# Editing a nanobody against a DNA-binding phage protein

The target is a DNA-binding phage protein, or possibly one domain of it: MTLPDNYRRVLELIPTGSERPITNREIQRITGLSERAIREIVQRLTVSYKIPIGNVRGHNPGYYFPTNDAERFQGMIELDKQVTEEQKRLEVIKYGNLNEQDKYLKGGLV

The starting nanobody, numbered sequentially along its chain: EVQLVESGGGVVQPGGSLRLSCVASRITVSEVYMAWYRQTPGNQRDWLATISTRGNLFYADSVKGRFTVSRDNAKNTVYLQMNSLRPEDTALYYCRDYDNNYWGQGTLVTVSS

The two are predicted to dock like this:
């Protein structure tokens, strides 16, 4: 099974376990890839190649391969929160009051 | 001044059931990720289950199918229903506001014949 070269370069840098995750910036420094390219590669490695890759934020941030259920949960919670925010946006588009923008566009008339 | 108060622990025989409650004050349980953990002597707290703000449920493999997390927003309470209890489930059980890192004091569950 063969990956594109940039996918392999990123995948090889991702550590096992959550003790020392690798940041997007560290991957940029090593590979020369842009922040966006790395995010797209990680997304495709997960979605297309079915590789669980955790991503944590905060004190010890970065990507890692989960080794147990707690590390799975830890590594997906930020993505789950993002999905929640996107669902809120969908609800406004689907159910929101048409013309709500008038409250803001007309309020500036002097 | 956030308080999480667990209750419902006790002694039960193997195969039995218990329902734990976590009553929250000064936070709204539907606005944060609420989780259950347990701890045995000499060990770190083990994650068991989480309920998200949307109501999605996440479980550790060790309890999946036996434990169910749920929430009652009107009572500002999170529950852990524990079925088919085993001696290895004996532990101090904690609820946690995962987002703000608040913990309760725990409720003891003992499973013994």
């Amino acid at each position: 099974m063969t990956l594109p070269d940039n996918y392999r370069r990123v995948l090889e840098l991702i550590p096992t376990g959550s003790e020392r995750p690798i940041t997007n910036r560290e991957i940029q420094r090593i590979t020369g890839l842009s922040e966006r390219a790395i995010r797209e590669i990680v997304q495709r490695l997960t979605v297309s190649y079915k590789i669980p890759i955790g991503n944590v934020r905060g004190h010890n941030p970065g990507y890692y391969f989960p080794t147990n259920d707690a590390e799975r949960f830890q590594g997906m919670i930020e993505l789950d929160k993002q999905v929640t925010e996107e669902q809120k946006r969908l609800e406004v588009i689907k159910y929101g009051n048409l013309n709500e923008q008038d409250k803001y566009l007309k309020g500036g008339l002097v | 001044e956030v308080q999480l108060v667990e209750s419902g622990g006790g002694v039960v025989q193997p195969g039995g059931s218990l329902r734990l409650s976590c009553v929250a004050s000064r936070i709204t349980v539907s606005e944060v990720y609420m989780a259950w953990y347990r701890q045995t002597p000499g060990n770190q707290r083990d994650w068991l289950a989480t309920i998200s703000t949307r109501g999605n449920l996440f479980y550790a493999d060790s309890v999946k199918g036996r434990f169910t997390v749920s929430r009652d927003n009107a009572k500002n309470t999170v529950y852990l229903q524990m079925n088919s209890l085993r001696p290895e489930d004996t532990a101090l059980y904690y609820c946690r506001d995962y987002d703000n890192n608040y913990w309760g004091q725990g409720t003891l569950v003992t499973v013994s014949s």

All structures and binding effects here are computed predictions, not measurements.

## 1. Asn56Arg and Asp99Glu

Asn56Arg in CDR2 and Asp99Glu in CDR3 together improved predicted target engagement. Asn56 had only grazed the target's Asp80. The longer, positive arginine formed a salt bridge with it and hydrogen-bonded to its backbone and to target Thr84 and Gln87. The binder's Arg54 gave up its own bonds to Asp80 and Thr84, while Glu99 kept the aspartate's salt bridge to target Lys81.

Neither edit can take the credit alone. Both went into the template, the best design so far and the basis for further edits.

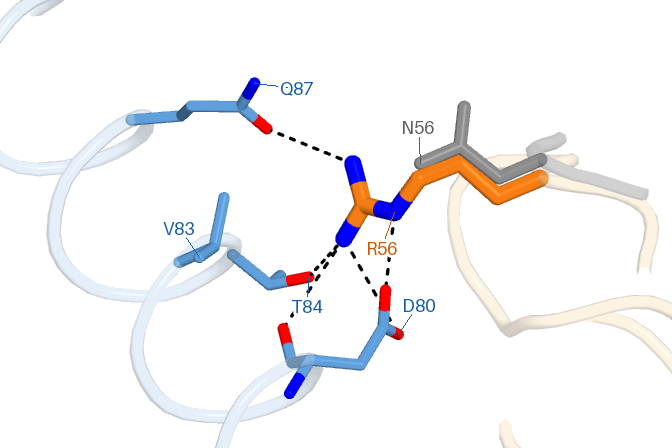
Asn56Arg, with the old side chain in gray, the new one in orange and target Asp80, Val83, Thr84 and Gln87 in blue. Dashes in these pictures mark polar contacts in a single prediction; the description keeps to bonds found in a majority of the models.

## 2. Tyr33Trp and Tyr98His

When Tyr33Trp in CDR1 and Tyr98His in CDR3 were modeled, the complex was strongly destabilized. Tyr33 had rested against target Ile77, Asp80 and Lys81 and hydrogen-bonded to Asp80, while Tyr98 covered target Phe73 and Ile77. Tryptophan is bulkier and histidine more polar, but no reliable binding arrangement emerged to show which mattered. The template kept both tyrosines.

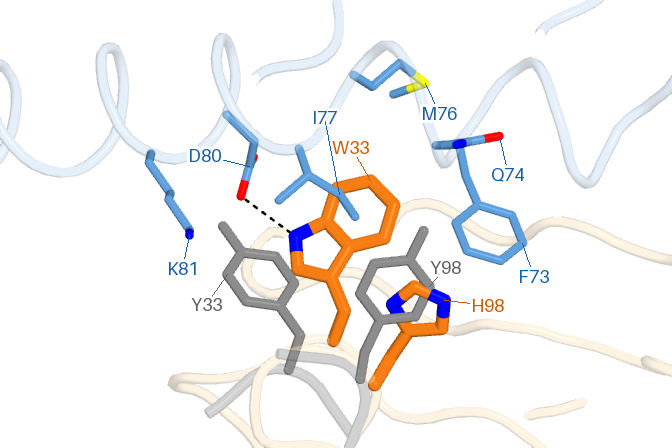
Tyr33Trp and Tyr98His beside target Phe73, Ile77, Asp80 and Lys81.

## 3. Arg56Thr and Tyr98Phe

The binder was modified through Arg56Thr and Tyr98Phe, and its predicted affinity fell sharply. The variant could not be placed on the target with confidence. Threonine cannot reproduce arginine's salt bridge to target Asp80, whereas phenylalanine retains the ring that met Phe73 and Ile77. That makes Arg56Thr the likelier cause, though it was not tested alone. Both edits were dropped.

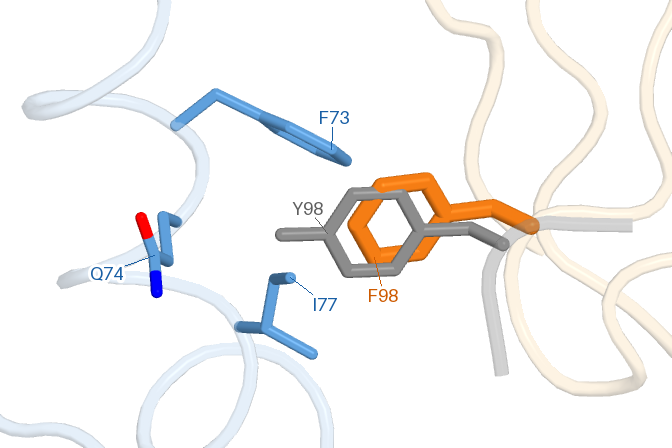
Tyr98Phe with target Phe73, Gln74 and Ile77.

## 4. Tyr33Leu and Glu99Asp

Tyr33Leu with Glu99Asp greatly reduced predicted engagement, and the binding geometry became uncertain. Aspartate at 99 had already paired with target Lys81 in the starting design, so suspicion falls more on Leu33, which lacks tyrosine's ring and the hydroxyl to bond with target Asp80. The pairing leaves this unproven, and the template was unchanged.

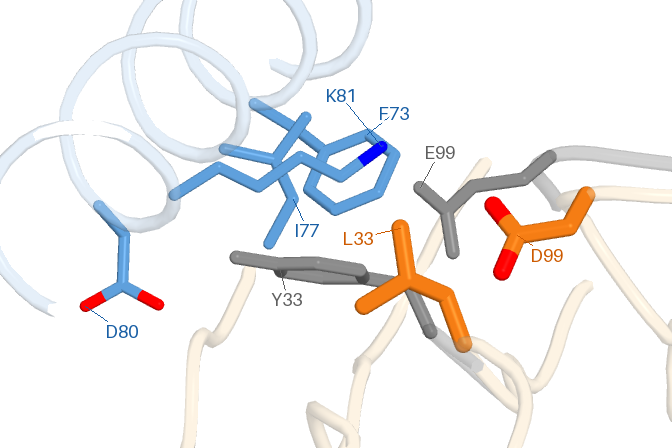
Tyr33Leu and Glu99Asp near target Phe73, Ile77, Asp80 and Lys81.

## 5. Ser52Gly

Modeling Ser52Gly in CDR2 gave a more stable complex, and the edit joined the template. Serine had only brushed target Asp80, and glycine made no consistent contact. Elsewhere, the binder's Arg56 settled against Asp80, and its Glu99 came close to the like-charged target Glu78. Removing the serine side chain may have given the loop room to seat Arg56.

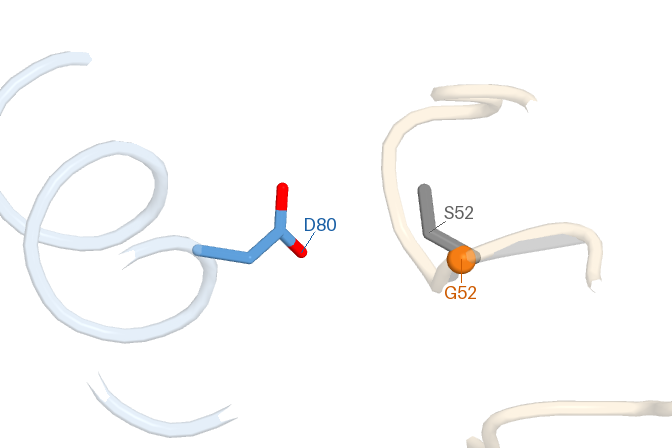
Ser52Gly next to target Asp80.

## 6. Glu99Asn

With Glu99Asn, predicted affinity dropped steeply. The shorter, neutral asparagine escaped the repulsion from target Glu78, but it also lost the salt bridge to Lys81 and held no lasting contact. The bridge appears to be worth more than the repulsion costs, and Glu99 stayed.

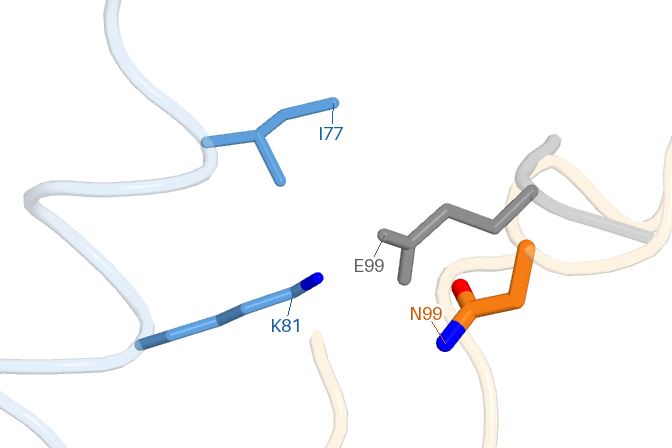
Glu99Asn with target Ile77 and Lys81.

## 7. Phe58Tyr

Predicted engagement was much poorer with Phe58Tyr in CDR2, and the edit was discarded. Phenylalanine had nestled against target Phe73, Met76 and Asp80. Tyrosine adds only a hydroxyl, yet no dependable model of the complex resulted. The site may have no room for that polar group, though there were no contacts to confirm this.

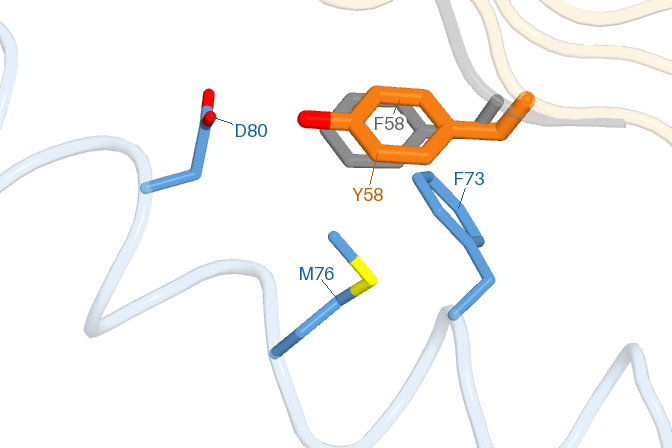
Phe58Tyr beside target Phe73, Met76 and Asp80.

## 8. Arg54Gly

When Arg54Gly in CDR2 was modeled, the complex was stabilized. Having lost its salt bridge in the first variant, Arg54 was merely leaning on target Thr84. Glycine scarcely reached that residue, but the binder's Tyr33 gained contact with target Phe73. Shedding a long, underused side chain may have let the binder sit more snugly. Gly54 was carried forward.

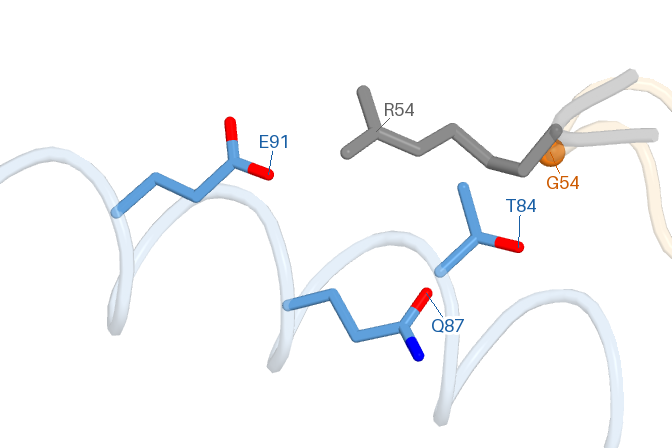
Arg54Gly with target Thr84, Gln87 and Glu91.

## 9. Tyr33Ala

Tyr33Ala lowered predicted affinity by a wide margin. Tyrosine had spanned target Phe73, Ile77, Asp80 and Lys81, with a hydrogen bond to Asp80, whereas alanine's methyl group reached only Ile77. The binder's Glu99 moved against Lys81 and away from Glu78, which apparently could not make up for the missing ring. The template retained Tyr33.

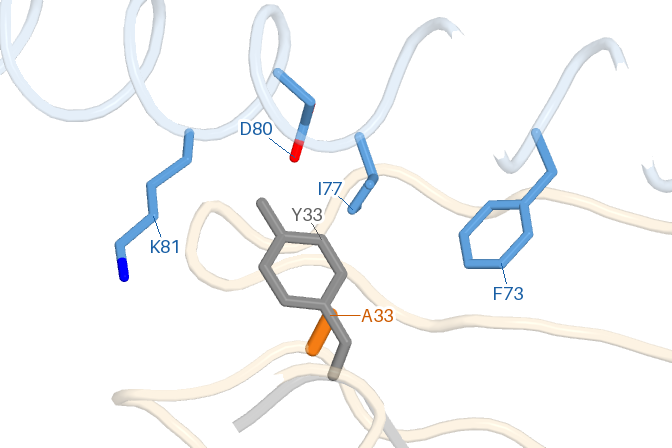
Tyr33Ala among target Phe73, Ile77, Asp80 and Lys81.

## 10. Tyr33Asp

Tyr33Asp left predicted engagement far below the template's and was not adopted. Aspartate kept only the contact with target Ile77 and put a negative charge near Asp80, where tyrosine had made a hydrogen bond. Lost packing and repulsion probably both contributed, despite a new contact between the binder's framework Ala60 and target Asp69.

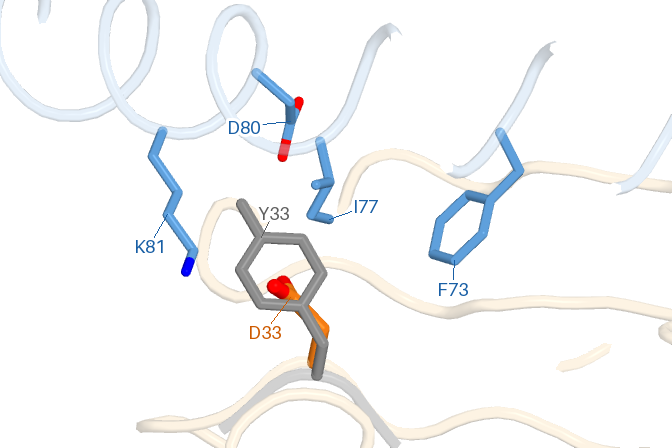
Tyr33Asp with target Phe73, Ile77, Asp80 and Lys81.

## 11. Thr50Asn

Modeling Thr50Asn in CDR2 gave a far less stable complex. Both side chains touched target Phe73, but with asparagine in place, the binder's Phe58 lost its own contact with that ring. Threonine's compact, partly nonpolar shape may support this aromatic cluster in a way an amide does not. Thr50 remained.

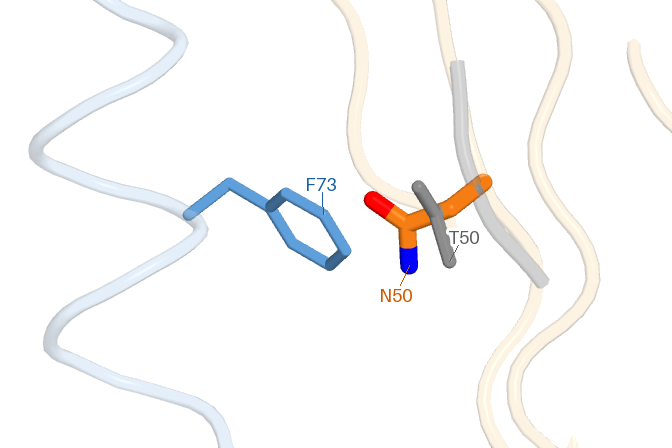
Thr50Asn against target Phe73.

## 12. Tyr33Glu

The binder received Tyr33Glu, and its predicted affinity fell heavily. Longer than aspartate, glutamate reached target Lys81 as well as Ile77, and the binder's Ala60 again met target Asp69. However, it missed Phe73 and replaced the hydrogen bond to Asp80 with a like-charge encounter. Reach alone seems no substitute for tyrosine, which stayed in the template.

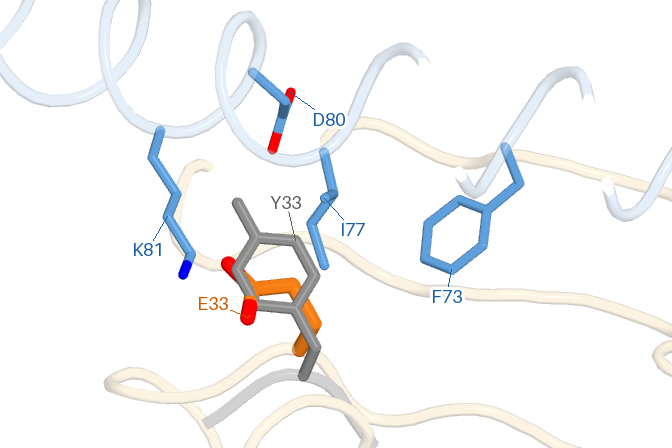
Tyr33Glu beside target Phe73, Ile77, Asp80 and Lys81.

## 13. Arg56Leu and Phe58Leu

Together, Arg56Leu and Phe58Leu reduced predicted engagement severely. In the template, Arg56 formed a salt bridge with target Asp80 and lay against Val83. Leu56 touched Met76 and Asp80 but had no charge to offer. Leu58 held on to target Phe73 and Met76 but lost Asp80, and the binder's Tyr33 slipped off Phe73 and Ile77. The damage cannot be assigned to either edit, and neither was kept.

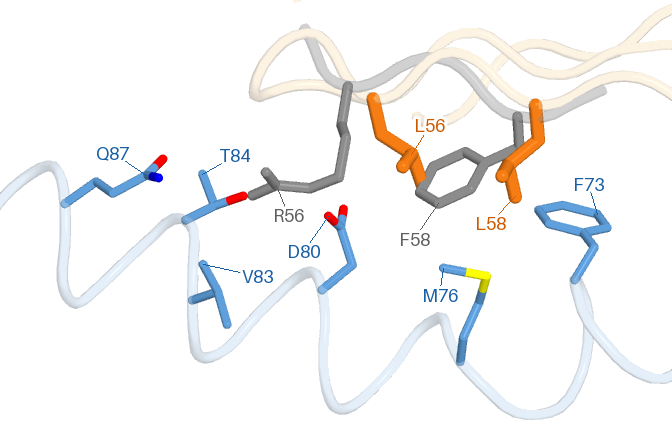
Arg56Leu and Phe58Leu with target Phe73, Met76, Asp80, Val83, Thr84 and Gln87.

## 14. Gly54His

When Gly54His was modeled, the complex was destabilized. Where glycine had hardly met the target, histidine pressed against Thr84 and hydrogen-bonded to Gln87, so the contacts do not explain the loss. Since glycine also outperformed arginine here, the loop may benefit from its small size or backbone freedom. The template kept Gly54.

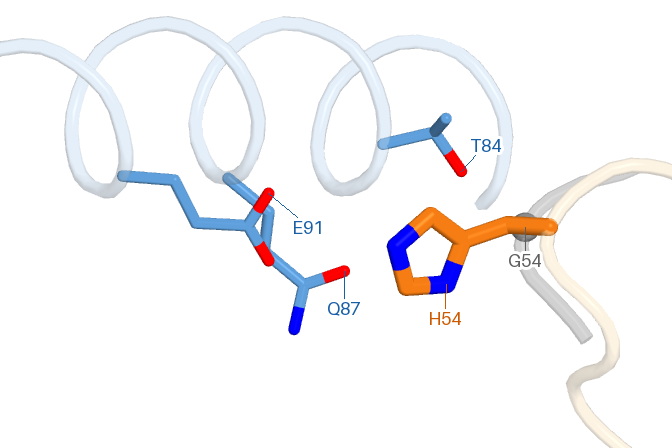
Gly54His near target Thr84, Gln87 and Glu91.

## 15. Phe58Asn

Predicted affinity declined sharply with Phe58Asn. The small, polar amide kept contact with target Met76 but lost Phe73 and Asp80, probably because it cannot cover the surface that a flat, hydrophobic ring does. The edit was set aside.

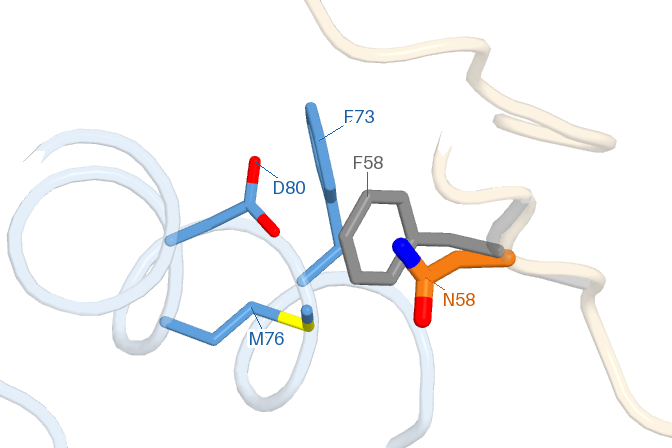
Phe58Asn with target Phe73, Met76 and Asp80.

## 16. Phe58Arg

Phe58Arg made predicted engagement much weaker, with no trustworthy placement on the target. Arginine could in principle pair with target Asp80, but a flexible, charged side chain is probably a poor replacement for the ring against Phe73 and Met76. Phe58 stayed.

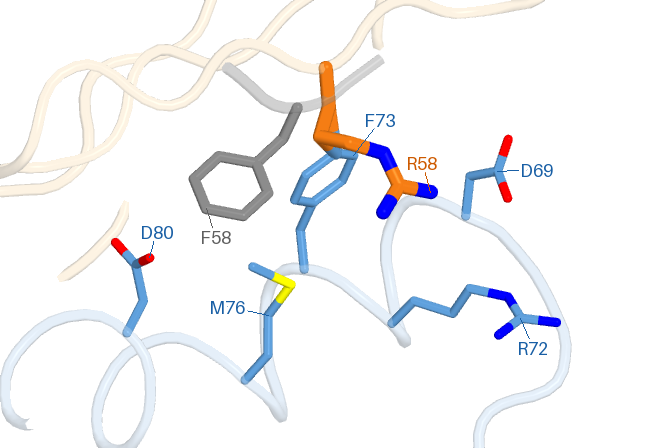
Phe58Arg among target Asp69, Arg72, Phe73, Met76 and Asp80.

## What this target wants from a binder

The best design was variant 8, which carried Ser52Gly, Arg54Gly, Asn56Arg and Asp99Glu. It was predicted to bind far better than the starting nanobody, with a confidently modeled interface.

Its sequence: EVQLVESGGGVVQPGGSLRLSCVASRITVSEVYMAWYRQTPGNQRDWLATIGTGGRLFYADSVKGRFTVSRDNAKNTVYLQMNSLRPEDTALYYCRDYENNYWGQGTLVTVSS

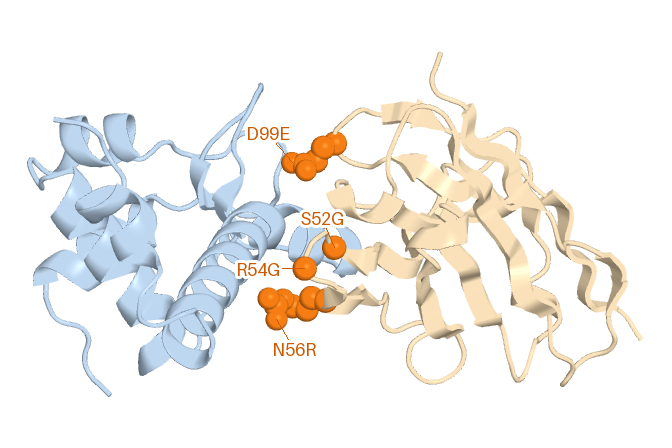
The final complex, with the target in pale blue, the binder in pale orange and side chains that differ from the start as orange spheres.

The predictions favor aromatic cover for the target's helical, hydrophobic patch of Phe73, Met76 and Ile77. On the binder, that means tyrosine at 33, which also hydrogen-bonds to target Asp80, and phenylalanine at 58, with threonine at 50 alongside. The binder's Tyr98 shares the patch but was never edited alone. Its framework Trp47 meets target Asp69, Ala70 and Phe73, and its Asp61 makes a backbone hydrogen bond with Asp69 despite their like charges. Neither framework position was varied.

Beside that patch, the predictions favor complementary charges: an acidic side chain at binder position 99 for target Lys81, and arginine at 56 for target Asp80, although position 56 was only changed alongside other edits. At binder positions 52 and 54, they favor glycine, even at the expense of direct contact.

The changes to avoid, according to the models, are small or acidic side chains at 33, polar or charged ones at 58, asparagine at 50 or 99, and bulk at 54.